# A Minibinder on the Loops and Helices of a Butyrivibrio Hydrolase

One glutamate in a loop of the target, an alpha/beta hydrolase from Butyrivibrio, had unusually mixed company. An 87-residue minibinder met it with a lysine, a leucine and an aspartate, combining attraction, packing and possible repulsion in one spot. All structures and binding effects in this account were predicted by computation, and none was measured.

Target sequence: MDKKLAVLFPGIGYHCDKPLLYYSKKLARQQGYEVVEIHYDFDGEILDVKNNAHRMIEAVEEFGRQALSQLADISFDQYTSVVFVGKSIGTAIAARLAKGKELSVKQVVLTPVPDTLKNLPKENTIVFHGLSDPWCDNDIVDKAQAETGFELHLVEGANHSLETGDPMRDLEIVRDVIEKLAEFLD

Starting binder: SEEEEKEKEKLIEQIVLMQLLQPAQVKQKFKDSGDGLERKESLDEKIDEIMFKFKKENGVKSLDDMDIEQLEELIELLEELYEEMSQ

A model of the two together, with the target as the first chain:
Amino acid sequence: MDKKLAVLFPGIGYHCDKPLLYYSKKLARQQGYEVVEIHYDFDGEILDVKNNAHRMIEAVEEFGRQALSQLADISFDQYTSVVFVGKSIGTAIAARLAKGKELSVKQVVLTPVPDTLKNLPKENTIVFHGLSDPWCDNDIVDKAQAETGFELHLVEGANHSLETGDPMRDLEIVRDVIEKLAEFLD
Amino acid sequence: SEEEEKEKEKLIEQIVLMQLLQPAQVKQKFKDSGDGLERKESLDEKIDEIMFKFKKENGVKSLDDMDIEQLEELIELLEELYEEMSQ
């Protein structure tokens, strides 16, 4: 019998109760995944990491430590399939963890930051990047994809939440992402 | 109970969708401004502040940890924000 694990690595502001992660969680449960959500403990200043690369690196390191602590009792080798679903800084944390522990896991990368792209493999990796996302330059994403070869989906007009500001288009984007994840997680 | 869990699930999904879909008056105000994305991002910052503060004050980490009263209270807070934004 397959034993499947999905670990959600949220962003700082993009928590697991936001649309992309909420529906990813429901999809994973529907496909028989045990779901673990990472939750970060913020101090009062951490919400100001936007547009601050130094604070972003500090955040990746601190929240990476918190994620490792929350995963300490999980033996990944007891699962036949493991997927990491990351959002923003969570994608950087997930990629570093997978690489550092030499894990063969599926990775869903929702709105990577530049650090994420340094640590992604080609295999078992699907990336969604908004073309209006100010947190990661489009050319950096394109260069990383050309060098590494991971599956990449670009969303025109979309920001760091994969949103355009048009609610019907934004609903369609969530649906399109979840449809692709349904194939990827299967 | 099974009925209580179904009600919570409906309220949770309502909150999730409220973060994506806005009332018509708010949508029209975004179109009138000519920069819907910038206004949506500003709205999201306010939504995020409400969500973070509510979770912290109630000692919960996620919507799944809330009871029905808390979920209904959060919906009211988000509705109040949307009323302010529609003016």
């Amino acid at each position: 019998m397959d034993k499947k694990l999905a670990v959600l690595f949220p962003g700082i502001g993009y928590h697991c109760d936001k649309p992309l992660l909420y529906y990813s969680k429901k999809l994973a449960r529907q496909q028989g995944y045990e779901v673990v959500e990472i939750h970060y403990d913020f101090d009062g200043e951490i919400l100001d990491v936007k547009n601050n690369a130094h604070r972003m690196i500090e955040a990746v390191e601190e929240f990476g430590r918190q994620a490792l602590s929350q995963l300490a009792d999980i033996s990944f080798d007891q699962y036949t399939s493991v997927v990491f679903v990351g959002k923003s800084i969570g994608t950087a944390i997930a990629a570093r963890l997978a690489k550092g522990k030499e894990l063969s896991v599926k990775q869903v990368v929702l709105t990577p930051v530049p650090d994420t792209l340094k640590n992604l493999p080609k295999e078992n990796t699907i990336v969604f990047h908004g073309l209006s996302d100010p947190w990661c330059d489009n050319d950096i994403v394109d260069k990383a994809q050309a060098e590494t070869g991971f599956e990449l989906h670009l969303v025109e007009g979309a920001n760091h939440s994969l949103e355009t500001g048009d609610p019907m288009r934004d609903l369609e984007i969530v649906r399109d992402v979840i449809e692709k994840l349904a194939e990827f997680l299967d | 109970s099974e009925e209580e869990e179904k009600e919570k699930e409906k309220l949770i999904e309502q909150i999730v969708l409220m973060q994506l879909l806005q009332p018509a008056q708010v949508k029209q105000k975004f179109k009138d401004s000519g920069d819907g994305l910038e206004r949506k991002e500003s709205l999201d910052e306010k939504i995020d502040e409400i969500m973070f503060k509510f979770k912290k004050e109630n000692g919960v980490k996620s919507l799944d940890d809330m009871d029905i009263e808390q979920l209904e209270e959060l919906i009211e807070l988000l509705e109040e924000l949307y009323e302010e934004m529609s003016q």

The binder's first helix lay across target Pro19, Tyr22, Tyr23 and Pro167. Its second helix faced that glutamate, Glu163, as well as Lys18, while a binder loop reached Asp17, Lys25 and Arg29. Each candidate made one swap in the running best, initially the starting binder.

## The first helix at target Asp17 and Tyr22

The first candidate, p.Gln19Asn, shortened a binder side chain that hydrogen-bonded to the backbone of target Asp17. Its predicted effect on binding was unfavorable. Asn19 bonded to target Lys18 instead, and neighboring contacts shifted, with binder Leu17 leaving target Tyr23. The shorter amide probably could not reach its original partner.

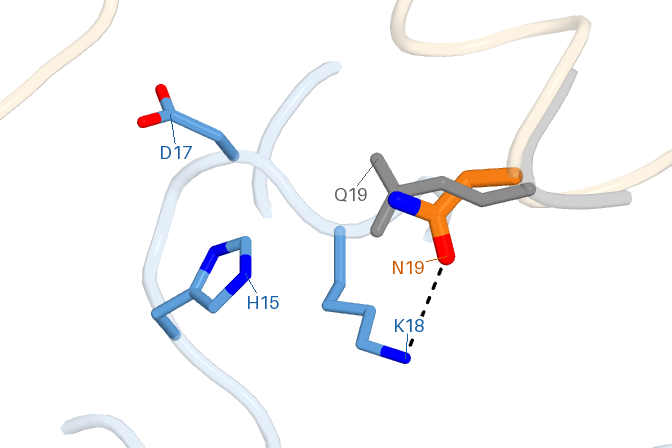
The p.Gln19Asn swap near target His15, Asp17 and Lys18, with the old side chain gray, the new one orange and target residues blue. Only one of the repeated predictions is pictured each time, with dashes for its possible hydrogen bonds; the text counts only contacts that most of the models share.

Binder Ile12, which packed on target Tyr22, was replaced in p.Ile12Met. Against the running best, the swap was predicted to leave binding essentially unchanged. The flexible methionine only grazed the ring, suggesting that close packing here was dispensable. Ile12 stayed.

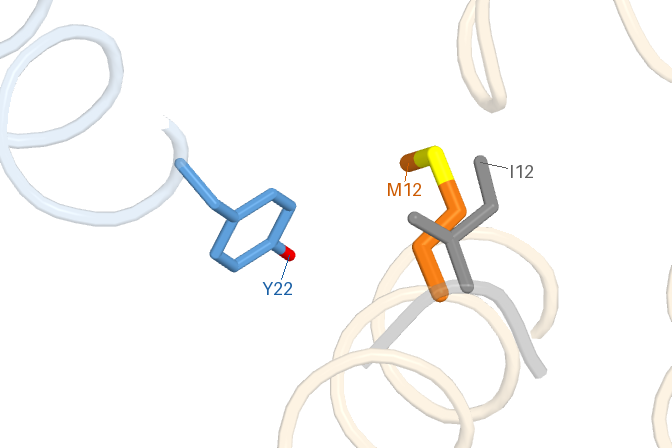
The p.Ile12Met swap beside target Tyr22.

## The second helix at target Lys18 and His15

The p.Asp48Asn candidate removed the charge from a binder residue that formed a salt bridge with target Lys18. Set against the running best, its modelled binding was superior, and it became the new running best. Asn48 hydrogen-bonded to both Lys18 and the backbone of target Gly13. An amide can donate as well as accept hydrogen bonds, which may have suited this loop better than a carboxylate.

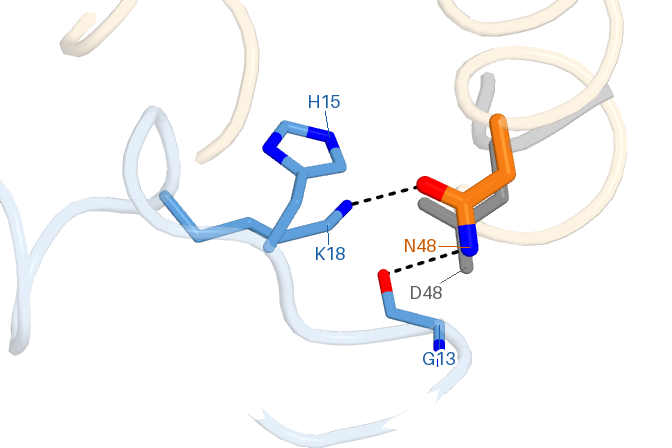
The p.Asp48Asn swap with target Gly13, His15 and Lys18.

Next, p.Phe52Asn replaced a binder ring that by then rested on target His15. Introducing it lowered the predicted affinity, so Phe52 stayed. Asn52 hardly met the histidine, and binder Glu13 lost its packing on target Tyr22. A small polar group was probably a poor substitute for nonpolar bulk.

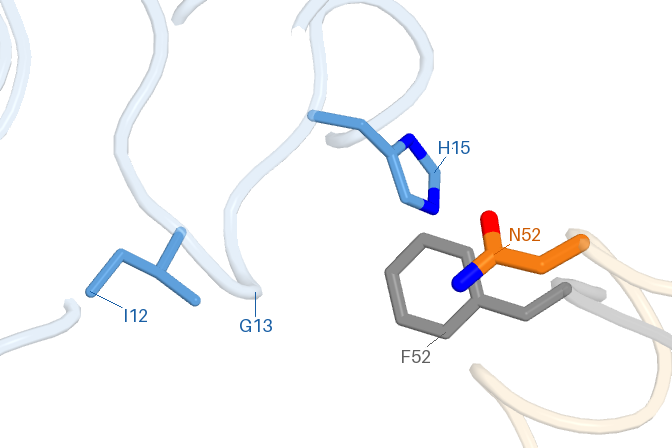
The p.Phe52Asn swap near target Ile12, Gly13 and His15.

## The binder loop at target Lys25 and Arg29

The p.Asp64Glu swap lengthened a binder acid that formed salt bridges with target Lys25 and Arg29 while lying near the like-charged Glu37. Its contest with the running best was a predicted tie, and Asp64 remained. Glutamate preserved both bridges and the acidic neighbor, so the extra length apparently altered little.

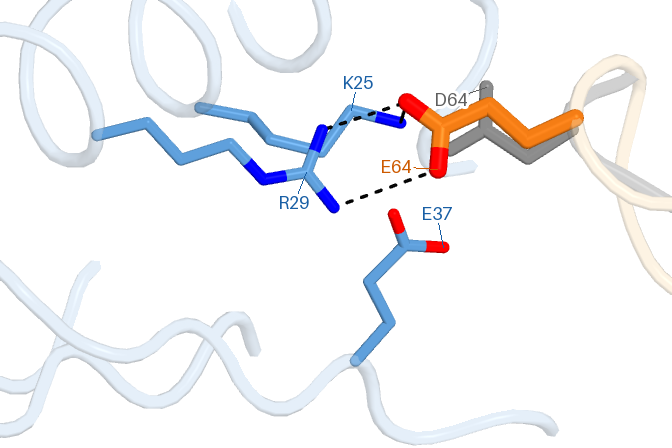
The p.Asp64Glu swap among target Lys25, Arg29 and Glu37.

## The first helix at target Asp17 and Gly165

With p.Gln19Leu, a hydrocarbon replaced the binder amide bonded to the backbone of target Asp17. The computed effect on binding was unfavorable, and Gln19 was retained. Leu19 packed on target Lys18, and nearby packing rearranged, again separating binder Leu17 from target Tyr23. Both replacements at position 19 had forfeited the backbone bond, suggesting a need for glutamine's reach and polarity together.

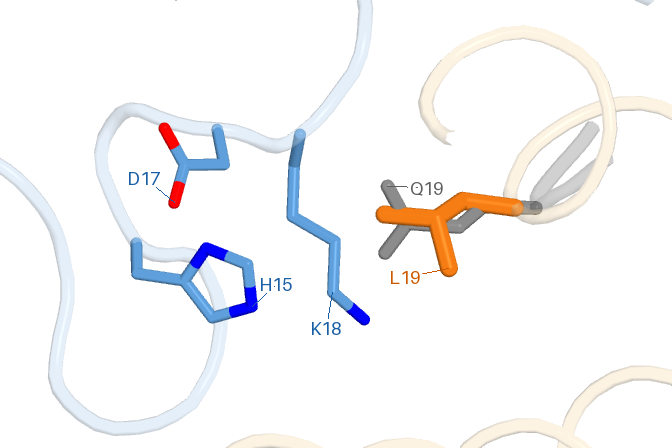
The p.Gln19Leu swap near target His15, Asp17 and Lys18.

Binder Lys27, near the end of the first helix, had no persistent target contact in the running best when p.Lys27Phe was tried. The swap was predicted to make a better binder and was carried forward alongside Asn48. Phe27 packed on target Gly165, whose lack of a side chain leaves backbone accessible to a flat ring.

Binder Ala24 also reached Gly165, Leu21 met target Leu171, and Gln19 gained a hydrogen bond to target His15. Meanwhile, binder Leu37 left target Asn159 and Thr164, and binder Glu13 left target Tyr22. The benefit may therefore have come from a resettling of the interface as well as from the ring itself.

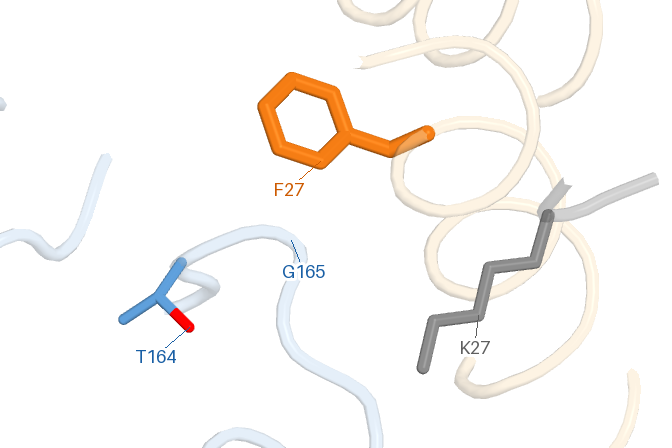
The p.Lys27Phe swap near target Thr164 and Gly165, with the old binder laid onto the new pose.

## Charged contacts at target Lys25, Arg29 and Glu163

The p.Asp64Glu swap returned in this new background, where binder Asp64 still paired with target Lys25 and Arg29. Modelled binding was indistinguishable from that of the running best, which was kept. Both salt bridges and the proximity to target Glu37 persisted, again suggesting that either acid would serve.

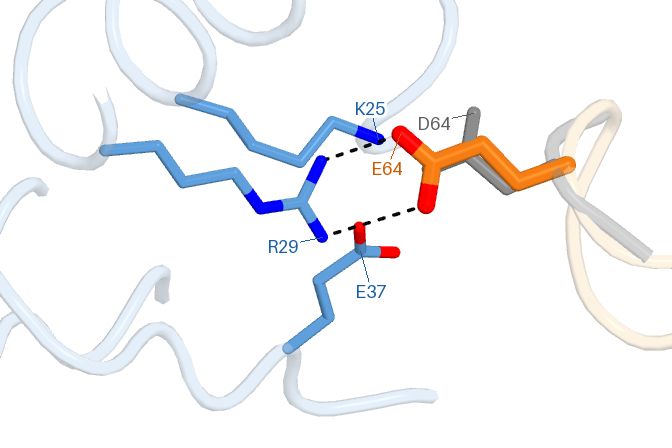
The p.Asp64Glu swap in the Phe27 binder, with target Lys25, Arg29 and Glu37.

In the second helix, p.Lys40Gly removed a binder side chain that formed a salt bridge with target Glu163 and packed on Gly165. Introducing it sharply lowered the predicted affinity, and Lys40 was retained. Gly40 made no lasting contact, and binder Gln28 lost its backbone bond to Gly165 and its packing on target Pro167. A new salt bridge from binder Glu41 to target Lys50 did not compensate.

Losing the lysine may also have left the repulsion between binder Asp44 and target Glu163 unbalanced. Glycine tends to destabilize helices too, so charge alone could not be blamed.

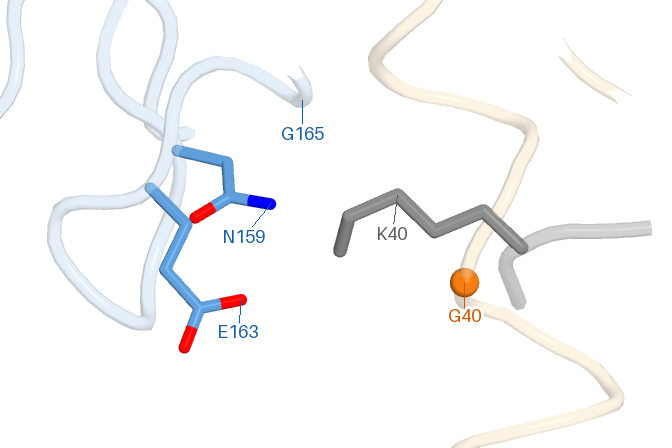
The p.Lys40Gly swap near target Asn159, Glu163 and Gly165.

## The margins of both helices

The p.Glu45Trp candidate placed a large ring in the second helix, where binder Glu45 had no regular target partner. It tied with the running best in predicted binding and was not adopted. Trp45 found no partner either, so its bulk apparently went unused.

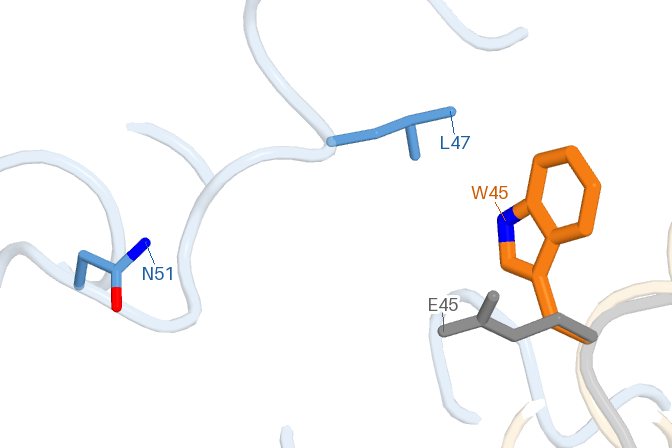
The p.Glu45Trp swap with target Leu47 and Asn51.

In p.Phe27Tyr, a hydroxyl was added to the binder ring lying on target Gly165. The predicted effect on binding was neutral, and Phe27 stayed. Tyr27 packed in the same place without a new hydrogen bond, suggesting that the shared ring was the useful feature.

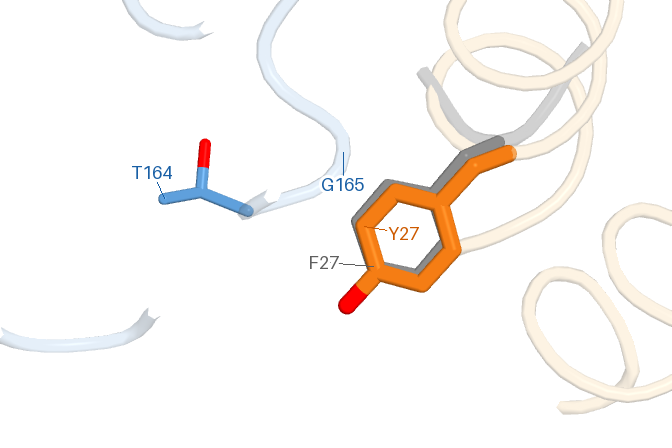
The p.Phe27Tyr swap near target Thr164 and Gly165.

The p.Glu45Arg swap reversed the charge of the unpartnered binder Glu45. It was predicted to leave the binder about as effective as the running best, and was set aside. Arg45 also lacked a persistent contact. With acid, base and aromatic ring all tolerated, the position seemed to lie outside the working interface.

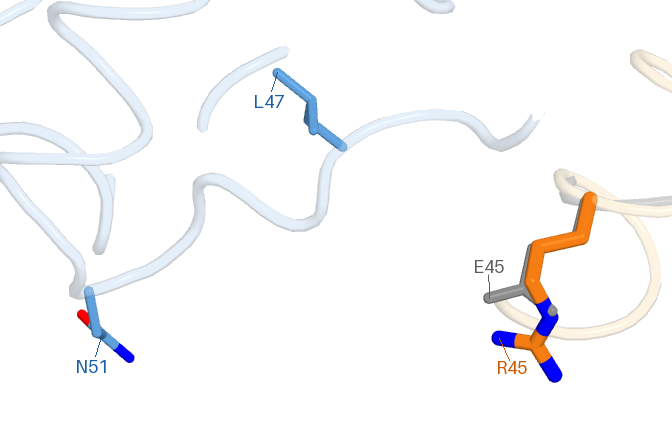
The p.Glu45Arg swap with target Leu47 and Asn51.

The p.Phe52Ile candidate exchanged the binder ring on target His15 for a branched hydrocarbon. Its computed binding could not be told from that of the running best, so Phe52 remained. Ile52 held no stable target contact. Lost packing on His15 was therefore unlikely to explain the earlier asparagine result by itself; nonpolar character or helix stability may have mattered more.

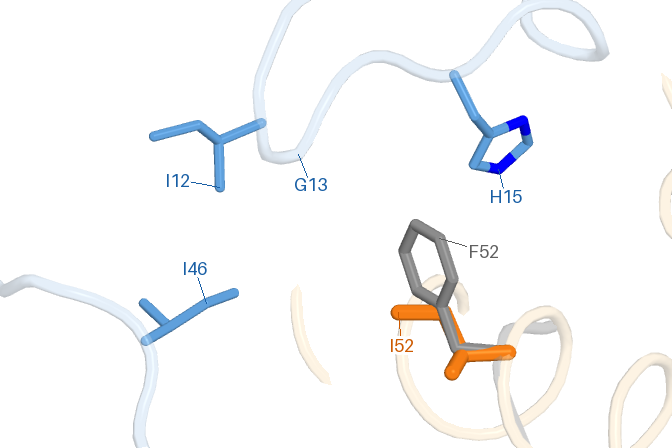
The p.Phe52Ile swap among target Ile12, Gly13, His15 and Ile46.

Near the start of the first helix, p.Glu9Gln neutralized binder Glu9, initially paired with target Lys26 but now only brushing it and Tyr22. Introducing it kept predicted affinity about level, and Glu9 stayed. Gln9 made the same faint contacts, implying that the charge contributed little.

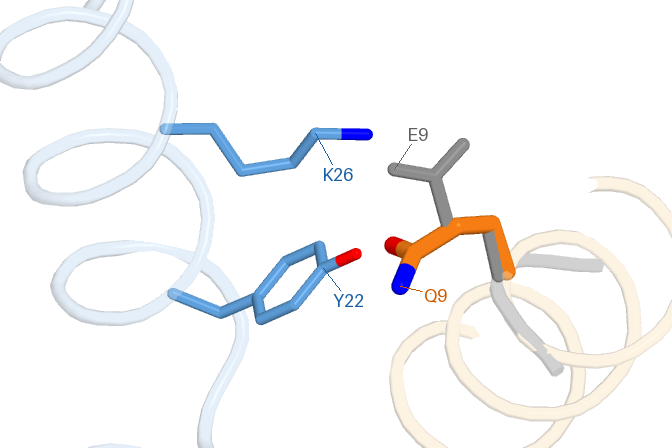
The p.Glu9Gln swap near target Tyr22 and Lys26.

The p.Phe52Tyr swap added a hydroxyl to the binder ring packed on target His15. Predicted binding gave neither the candidate nor the running best an advantage, and Phe52 was kept. Tyr52 packed on target Phe42 and hydrogen-bonded to its backbone, while binder Asn48 lost its bond to target Gly13. Gain and loss may have cancelled.

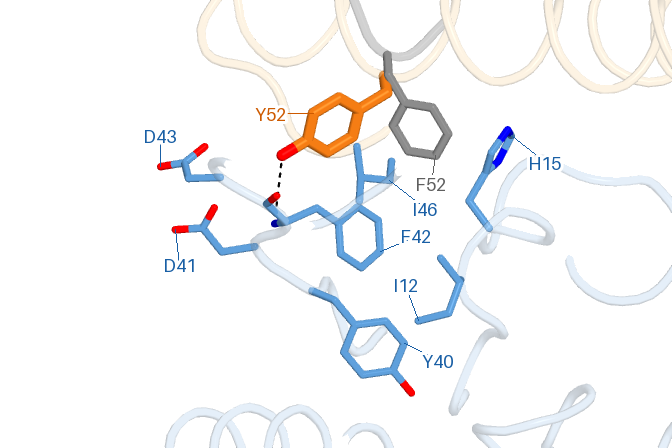
The p.Phe52Tyr swap among target Ile12, His15, Tyr40, Asp41, Phe42, Asp43 and Ile46.

## The whole interface

The best design carried p.Asp48Asn and p.Lys27Phe. It was predicted to bind far better than the starting binder, with a confidently modelled interface.

Final binder: SEEEEKEKEKLIEQIVLMQLLQPAQVFQKFKDSGDGLERKESLDEKINEIMFKFKKENGVKSLDDMDIEQLEELIELLEELYEEMSQ

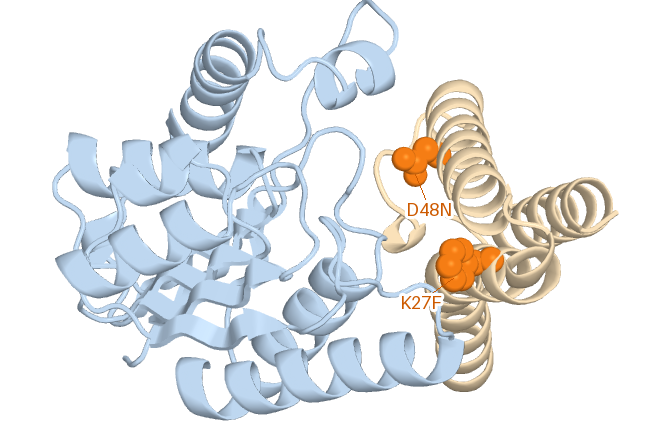
The final complex, with the target pale blue, the binder pale orange and the side chains that differ from the start as orange spheres.

The predictions favored a binder that engaged the backbone of the target's loops: Gln19 bonding to Asp17, the neutral amide of Asn48 bridging Gly13 and Lys18, and an aromatic ring at position 27 lying on Gly165. They strongly favored lysine over glycine at binder position 40, opposite target Glu163. Position 52 accepted a sizeable, largely nonpolar side chain, position 64 took either acid, and positions 9, 12 and 45 tolerated the swaps tried.

Binder Val16, Leu17, Leu20 and Leu21 supplied nonpolar packing across target Pro19, Tyr22, Tyr23, Pro167 and Leu171, and binder Lys55 paired with target Asp17, though none of these was varied. The changes to avoid, according to the predictions, were shortening Gln19 or making it nonpolar, placing a small polar residue at position 52 and, above all, stripping away the side chain of Lys40.